# Mutating a minibinder against a pyrroline-5-carboxylate reductase dimerisation domain protein

The target was the pyrroline-5-carboxylate reductase dimerisation domain-containing protein from Microbacteriaceae bacterium.

Target sequence: MPNTPSGVGKGVTGMSIGTTVSPDQSREVETLFGTVGEVLVIAEEQINALSSLSGSGPAYVYFFMEKFLEVAGELGFSPDQAEVMIRGTFVGALALLEQSGQAPHELREAVTSPQGTTEAALNVYAAADLPSIIRQASAAAIARAQELAGD

Starting minibinder, 63 residues: SEEEVRRGAEKLSKVGVSFYRNPYTHDYELIKWENGEEILRIVTNDLETALRIAELLYELFSR

The predicted pose of the binder on its target:
Amino acid sequence: MPNTPSGVGKGVTGMSIGTTVSPDQSREVETLFGTVGEVLVIAEEQINALSSLSGSGPAYVYFFMEKFLEVAGELGFSPDQAEVMIRGTFVGALALLEQSGQAPHELREAVTSPQGTTEAALNVYAAADLPSIIRQASAAAIARAQELAGD
Amino acid sequence: SEEEVRRGAEKLSKVGVSFYRNPYTHDYELIKWENGEEILRIVTNDLETALRIAELLYELFSR
Repeated sequence: MPNTPSGVGKGVTGMSIGTTVSPDQSREVETLFGTVGEVLVIAEEQINALSSLSGSGPAYVYFFMEKFLEVAGELGFSPDQAEVMIRGTFVGALALLEQSGQAPHELREAVTSPQGTTEAALNVYAAADLPSIIRQASAAAIARAQELAGD
Repeated sequence: SEEEVRRGAEKLSKVGVSFYRNPYTHDYELIKWENGEEILRIVTNDLETALRIAELLYELFSR
């Protein structure tokens, strides 16, 4: 049995340092918080962008999986079969990503043969302009976060 | 847990640090204030990390 909460995703941490902090103080802070793990030192105005991907990101993953489960049902798989299929696919892909150290585009290309079934499916996403949809969703989250912060 | 954040926030307020879970983004935020201005802002989506940072901030600014 794992000794830690294994159901929580890997964390993402960002830090911005104010302009009134001296270079010596900045180095001390970066050194100290580097002991916590990987910390992204970013501009203050980038905090909302980070949060739109890291804070809300798990919900986007669950939403995408939910839609794949619905499609599996439409294809005739039982709920139990669909759960095995979709959970196994997403968890397996992420495990390979971590194990291999490769970039997502490299892994995608490795499983996409020319004129194959995977390419056909990816072309549908491209034709629907999925990148633009993802961009718009991120912008909406950032805009909302800015409104709530009074920026 | 919410109780851990609350206890940490009470302790950190004594050294000019705000600690809370943002109800809209669900991130944990820790902000060091000095002379009414933010001098350090940290956000993380991981509670364990947030609590470790809280301990470090308290040690850093309580001396």

All structures were predicted by computer, and each outcome was calculated from the modelled interface rather than measured.

## The binder's third strand and its neighbours

The first mutant combined V43M and T44L in the binder's third strand. Predicted affinity was far lower than for the starting design. Binder V43 had paired its backbone with target G14 and rested against target G14 and I47, while binder T44 had hydrogen-bonded to target T13 and the V12 backbone. Leucine lacks threonine's hydroxyl, a plausible cost here, but the mutant could not be placed reliably on the target, so its contacts were unknown.

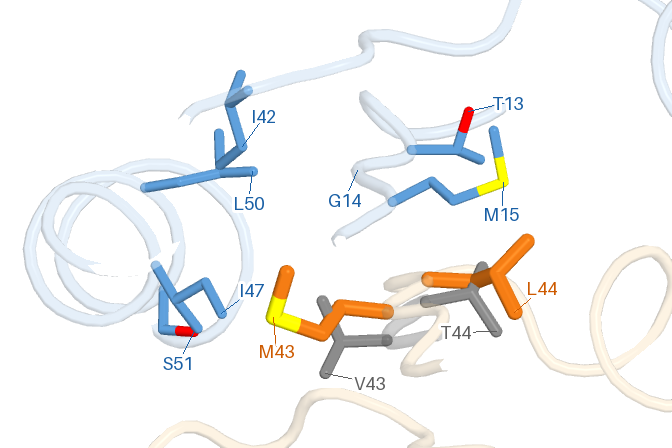
Binder mutations V43M and T44L near target T13, G14 and I47, with old side chains in gray, new ones in orange and target residues in blue. Throughout, dashed lines are the polar contacts of just the one model drawn; the text goes by what most predictions agree on, which may be fewer bonds.

G16N and D46S, both in binder loops, left predicted affinity about the same. Position 16 made no consistent contact with either side chain. Binder D46 had only grazed target G9 and G11, and serine similarly brushed S6 and G11, so there was apparently little to lose. The starting design remained the current lead.

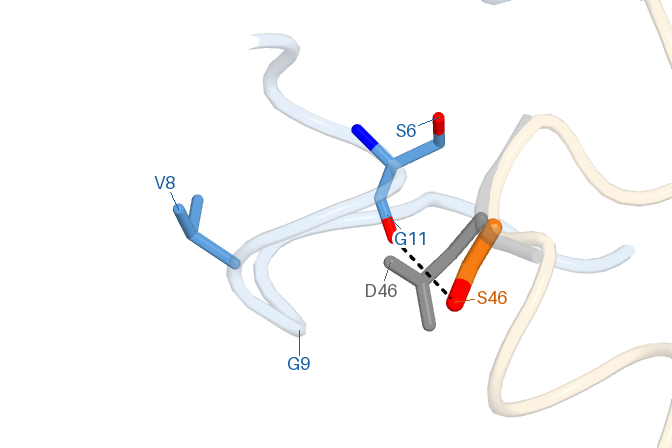
Binder mutation D46S beside target S6, V8, G9 and G11.

With V43Q and D46S together, predicted affinity was much lower. No dependable bound structure emerged. Since D46S had been tolerated in the previous mutant, suspicion fell on glutamine, whose polar amide may have been a poor replacement for valine against the hydrophobic target I47.

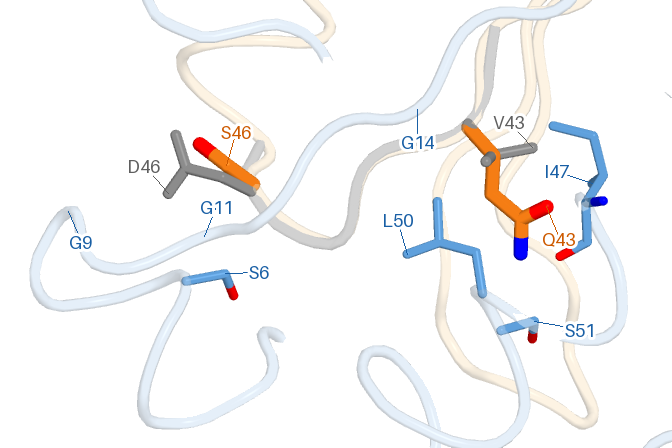
Binder mutations V43Q and D46S with target G11, G14, I47 and L50.

V43W, paired with L60Y in the binder's second helix, gave higher predicted affinity, and this mutant became the current lead. Tryptophan kept the backbone bond to target G14 and spread its rings across target V12 and the helical residues I47, L50, S51, S54 and G55. Binder T25 and N45 gave up some packing nearby. Binder Y60 kept leucine's contact with target L32, reached V29 and E28, and hydrogen-bonded to E28. Tyrosine seemed suited to this mix of hydrophobic and acidic neighbours, but either mutation could have supplied the gain.

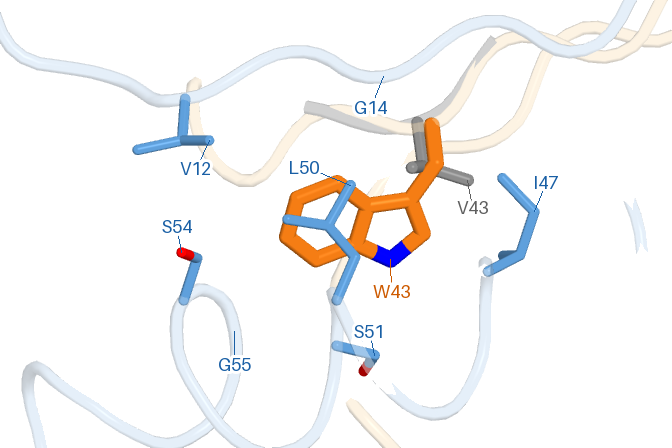
Binder mutation V43W among target V12, I47, L50, S51 and S54.

L40D in the third strand and R52V in the second helix sent predicted affinity far below that of the current lead. Binder L40 had nestled against target M15, I17 and V29. Burying a carboxylate among these hydrophobic residues would be costly, which made L40D the likelier cause. However, the mutant had no reliable placement, and R52V was never tested separately.

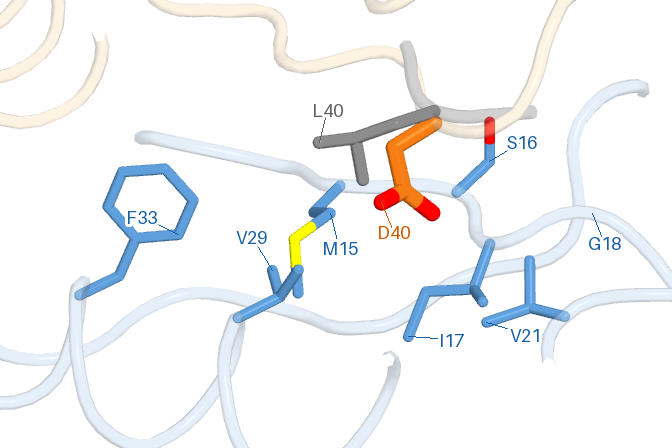
Binder mutation L40D facing target M15, I17 and V29.

## Polar positions along the strands and loops

For D27E in the binder's second strand and N45H in the loop after the third, predicted affinity was far lower. Glutamate exchanged a hydrogen bond to target S51 for contact with G55. Binder N45 had paired its backbone with target V12 and made further hydrogen bonds to the V12 and S54 backbones, whereas histidine merely skimmed that region. Binder T44 also lost its bond to target V12, and binder L40 its contact with target I17. The compact asparagine amide may have helped hold the whole strand in place.

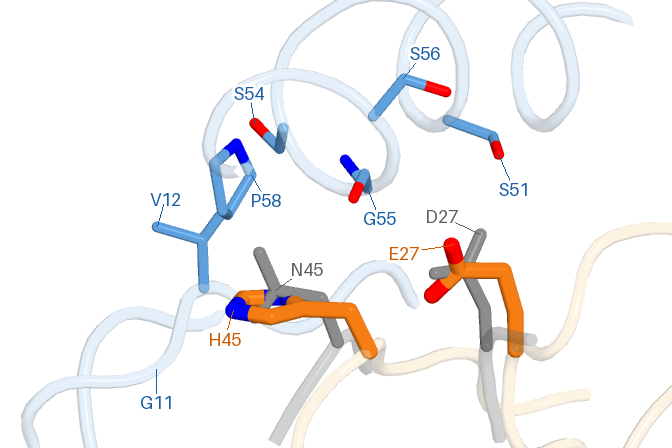
Binder mutations N45H and D27E around target V12, S51, S54 and G55.

The loop mutation Y24E and the strand mutation R41E made no appreciable difference to predicted affinity, and neither was kept. Binder position 24 still touched target L148. Position 41 retained its backbone bond with target S16, although a salt bridge to target E44 became a pairing of like charges. This tolerance suggested that the backbone mattered more there than the charge.

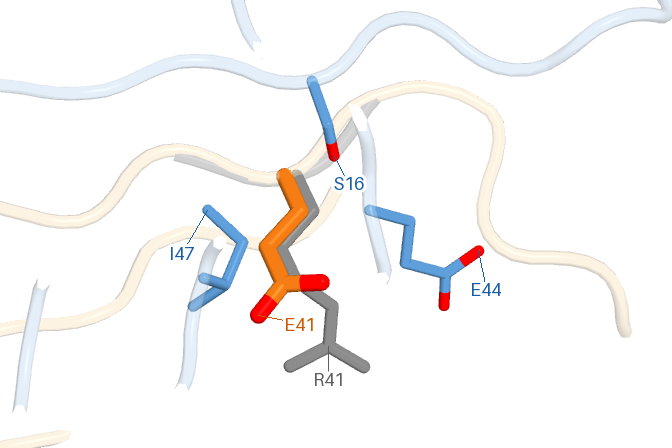
Binder mutation R41E next to target S16, E44 and I47.

Next came D27V with D46N. Predicted affinity was higher, and both were carried forward. Valine gave up the hydrogen bond to target S51 and lay against G55. Binder D46 had made only glancing contacts, but asparagine hydrogen-bonded to the target G7 and K10 backbones and leaned on K10. Unlike aspartate, its side chain can donate hydrogen bonds to backbone carbonyls, which may explain the closer fit. Binder N45 also gained packing with target V12, and binder E48 engaged target G7 and V8. The two mutations' contributions were not separated.

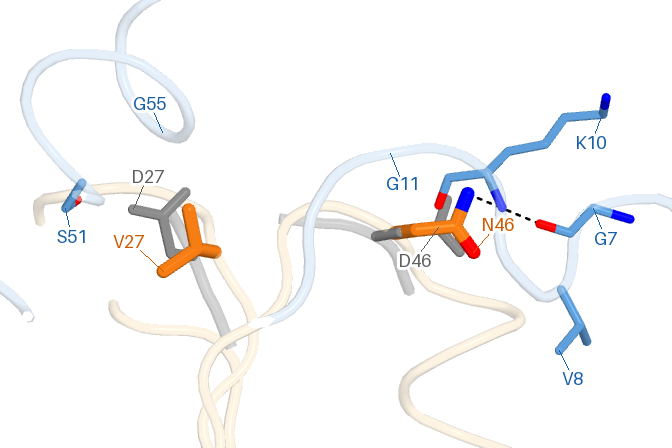
Binder mutations D46N and D27V with target G7, K10, S51 and G55.

## The second helix and the strand beside it

When N46S was combined with T49I in the second helix, predicted affinity stayed roughly level, so the current lead stood. Serine lost the bonds to target G7 and K10. Isoleucine lost threonine's bond to the target G9 backbone and only brushed T13 and V36, while binder E48 let go of target G7. The contacts did not explain why these losses cost so little.

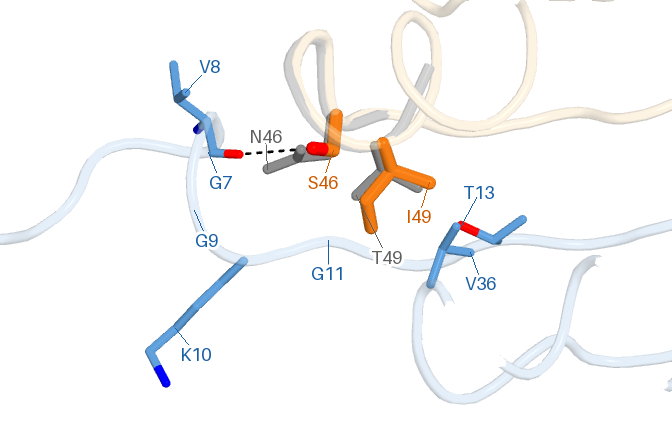
Binder mutations T49I and N46S near target G7, G9, K10 and V36.

I42A and L56F lowered predicted affinity. On the third strand, binder I42 had touched both target M15 and F33, but alanine reached only F33. On the second helix, phenylalanine kept target L32 while trading F33 for T35 and V36. Other losses included the contact between binder L40 and target M15. Thinner coverage of the target's M15 and F33 was a reasonable explanation, and both mutations could have contributed.

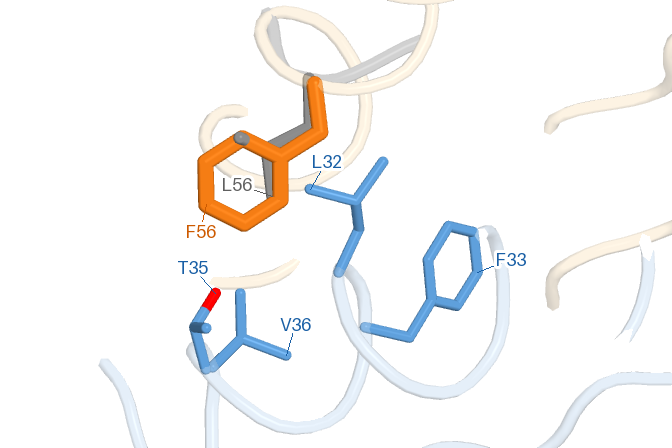
Binder mutation L56F against target L32, F33, T35 and V36.

S13A in the first helix, together with the reversion W43V, left predicted affinity essentially unchanged, and the current lead kept S13 and W43. Binder position 13 had no lasting target contact before or after. Valine preserved the backbone bond to target G14 and packed against G14 and I47. Meanwhile, binder T25 and V27 picked up target S51, and binder N45 picked up S54, perhaps compensating for the missing rings. Tryptophan thus appeared dispensable in this background, a reason not to credit it alone for the earlier gain.

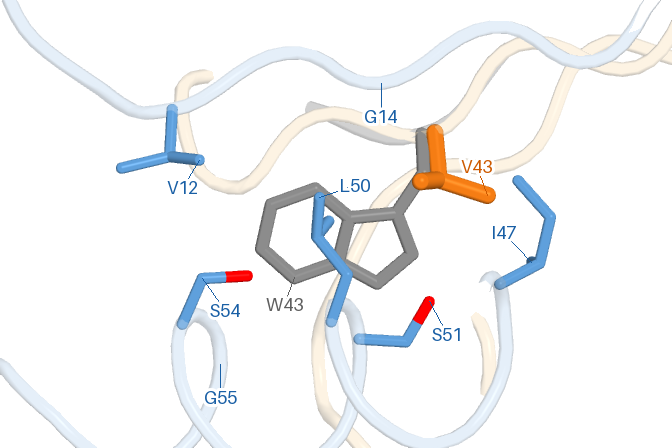
Binder mutation W43V with target G14, I47, S51 and S54.

A mutant carrying N45M in the loop and F61Q in the second helix had much lower predicted affinity. Methionine touched target G55 but made none of asparagine's hydrogen bonds to V12 and S54. Binder T44 and N46 also lost their bonds to target V12 and K10, respectively. Binder F61 had scarcely reached target Q25, and glutamine made no regular contact, so the disrupted network around position 45 seemed the more probable cause.

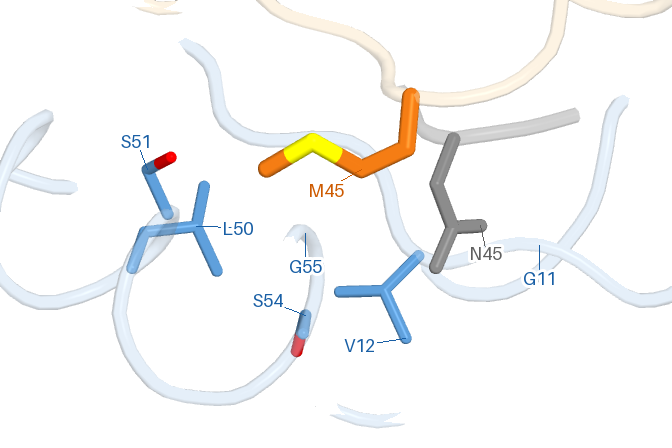
Binder mutation N45M beside target V12, S54 and G55.

I42L with T49I raised predicted affinity, and both entered the current lead. Binder L42 touched target M15 and F33, as isoleucine had. Binder I49 lost the bond to target G9 but this time settled against V36, a suitable hydrophobic partner. Binder N46 and E48 lost their bonds to target G7. Leucine's different branching may have improved the fit, or N46S may previously have masked a benefit of T49I. The contacts did not distinguish these readings.

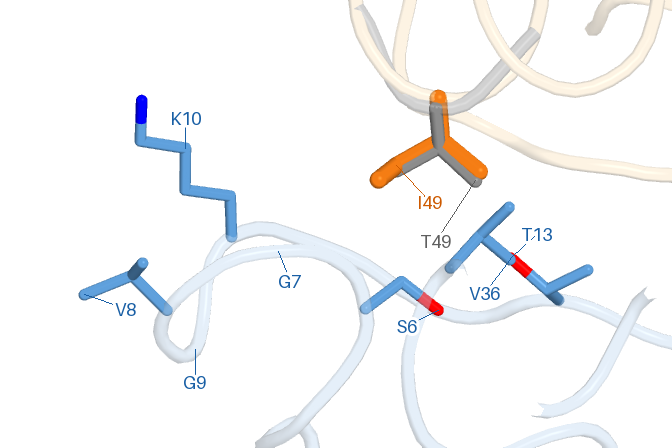
Binder mutation T49I near target G9, T13 and V36.

## The paired strand and its adjoining loop

With W43Y and N45Q, predicted affinity fell far below that of the current lead. Tyrosine kept the backbone bond to target G14, touched L50 and S51, and hydrogen-bonded to the G55 backbone, but no longer covered V12, I47 or S54. Glutamine, just one methylene longer than asparagine, lost the bonds to target V12 and S54, and binder T44 again lost its bond to V12. This suggested that position 45 needed a particular reach as well as an amide, although tyrosine may have shared the blame.

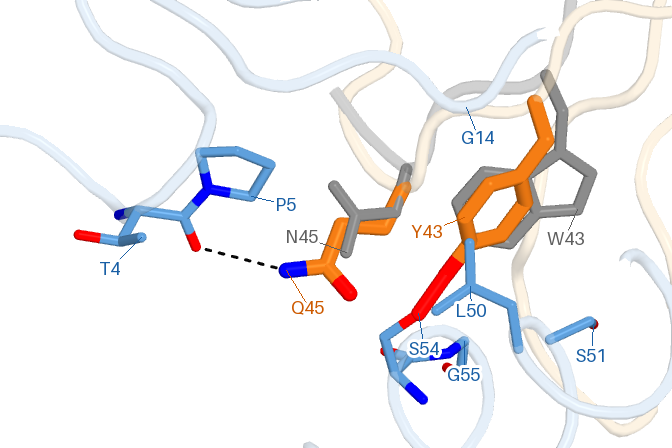
Binder mutations W43Y and N45Q around target L50, S51, S54 and G55.

L42V and N46S produced lower predicted affinity. Like alanine before it, valine touched target F33 but fell short of M15. Serine lost the bond to the target K10 backbone. Binder V27, L40 and R41 also lost contact with target G55, I17 and I47, respectively. Because N46S had appeared in a neutral mutant, the shorter side chain at position 42 was the likelier cause.

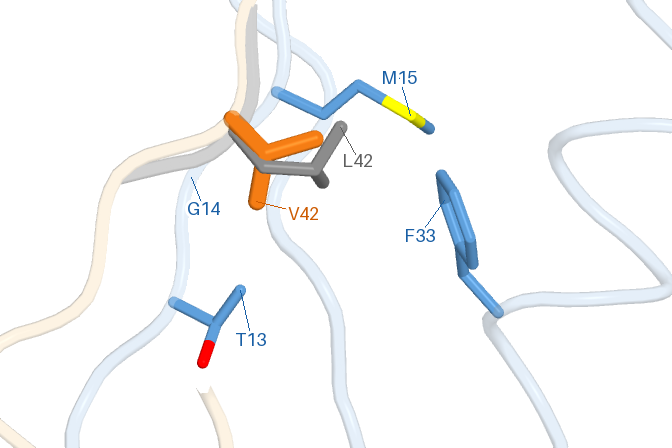
Binder mutation L42V facing target M15 and F33.

For R41N combined with W43F, predicted affinity was far lower. Binder N41 retained both the backbone bond to target S16 and the contact with I47. Phenylalanine kept its backbone bond and packed against the target's G14, I42, I47 and L50, leaving V12, S51, S54 and G55. Binder N45 also lost its packing against target V12. Since valine had been tolerated, smaller size alone could not explain the drop. The ring may have fitted awkwardly without letting neighbours compensate, though a cost from R41N was not excluded.

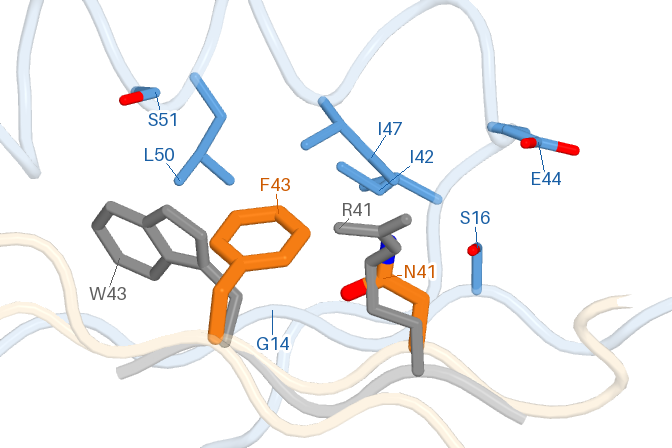
Binder mutations W43F and R41N with the target's G14, S16, I42, I47 and L50.

## The interface as a whole

The best design was the one reached with I42L and T49I. It carried D27V, I42L, V43W, D46N, T49I and L60Y, and its predicted affinity was far higher than that of the starting design.

Final sequence: SEEEVRRGAEKLSKVGVSFYRNPYTHVYELIKWENGEEILRLWTNNLEIALRIAELLYEYFSR

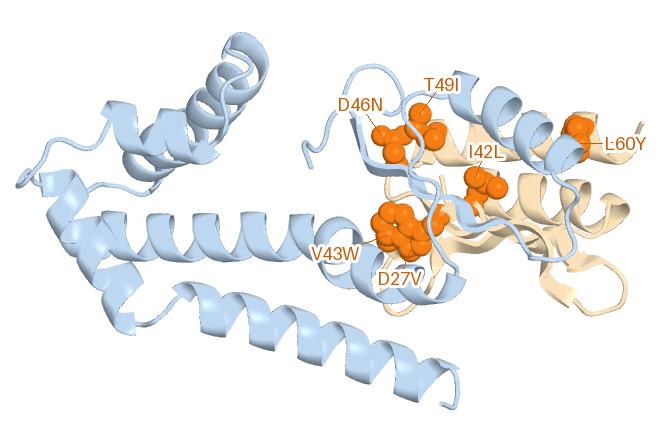
The whole final complex, with the target in pale blue, the binder in pale orange and side chains that differ from the start as orange spheres.

The predictions favored a binder strand and loop that paired with the target backbone, joining binder positions 39, 41, 43 and 45 to target G18, S16, G14 and V12. They also favored short polar side chains at binder T44, N45 and N46, hydrogen-bonding to target K10, V12, T13 and S54. Position 46 was the more forgiving, whereas every mutant that replaced N45 had far lower predicted affinity, although each carried a second mutation.

Against the target's hydrophobic patch of M15, I17, V29, L32, F33 and V36, the favored binder presented L40, a leucine or isoleucine at 42 that reached M15, and a helical face of I49, I53, L56 and L57, with Y60 bonding to target E28 at the edge. Binder position 43 accepted tryptophan or valine against target I47, while mutants carrying methionine, glutamine, tyrosine or phenylalanine there fared far worse. With the caution that all mutations came in pairs, the predictions argued against those substitutions, a charge at position 40, a shorter side chain at 42, and disturbance of the hydrogen bonds around T44 and N45.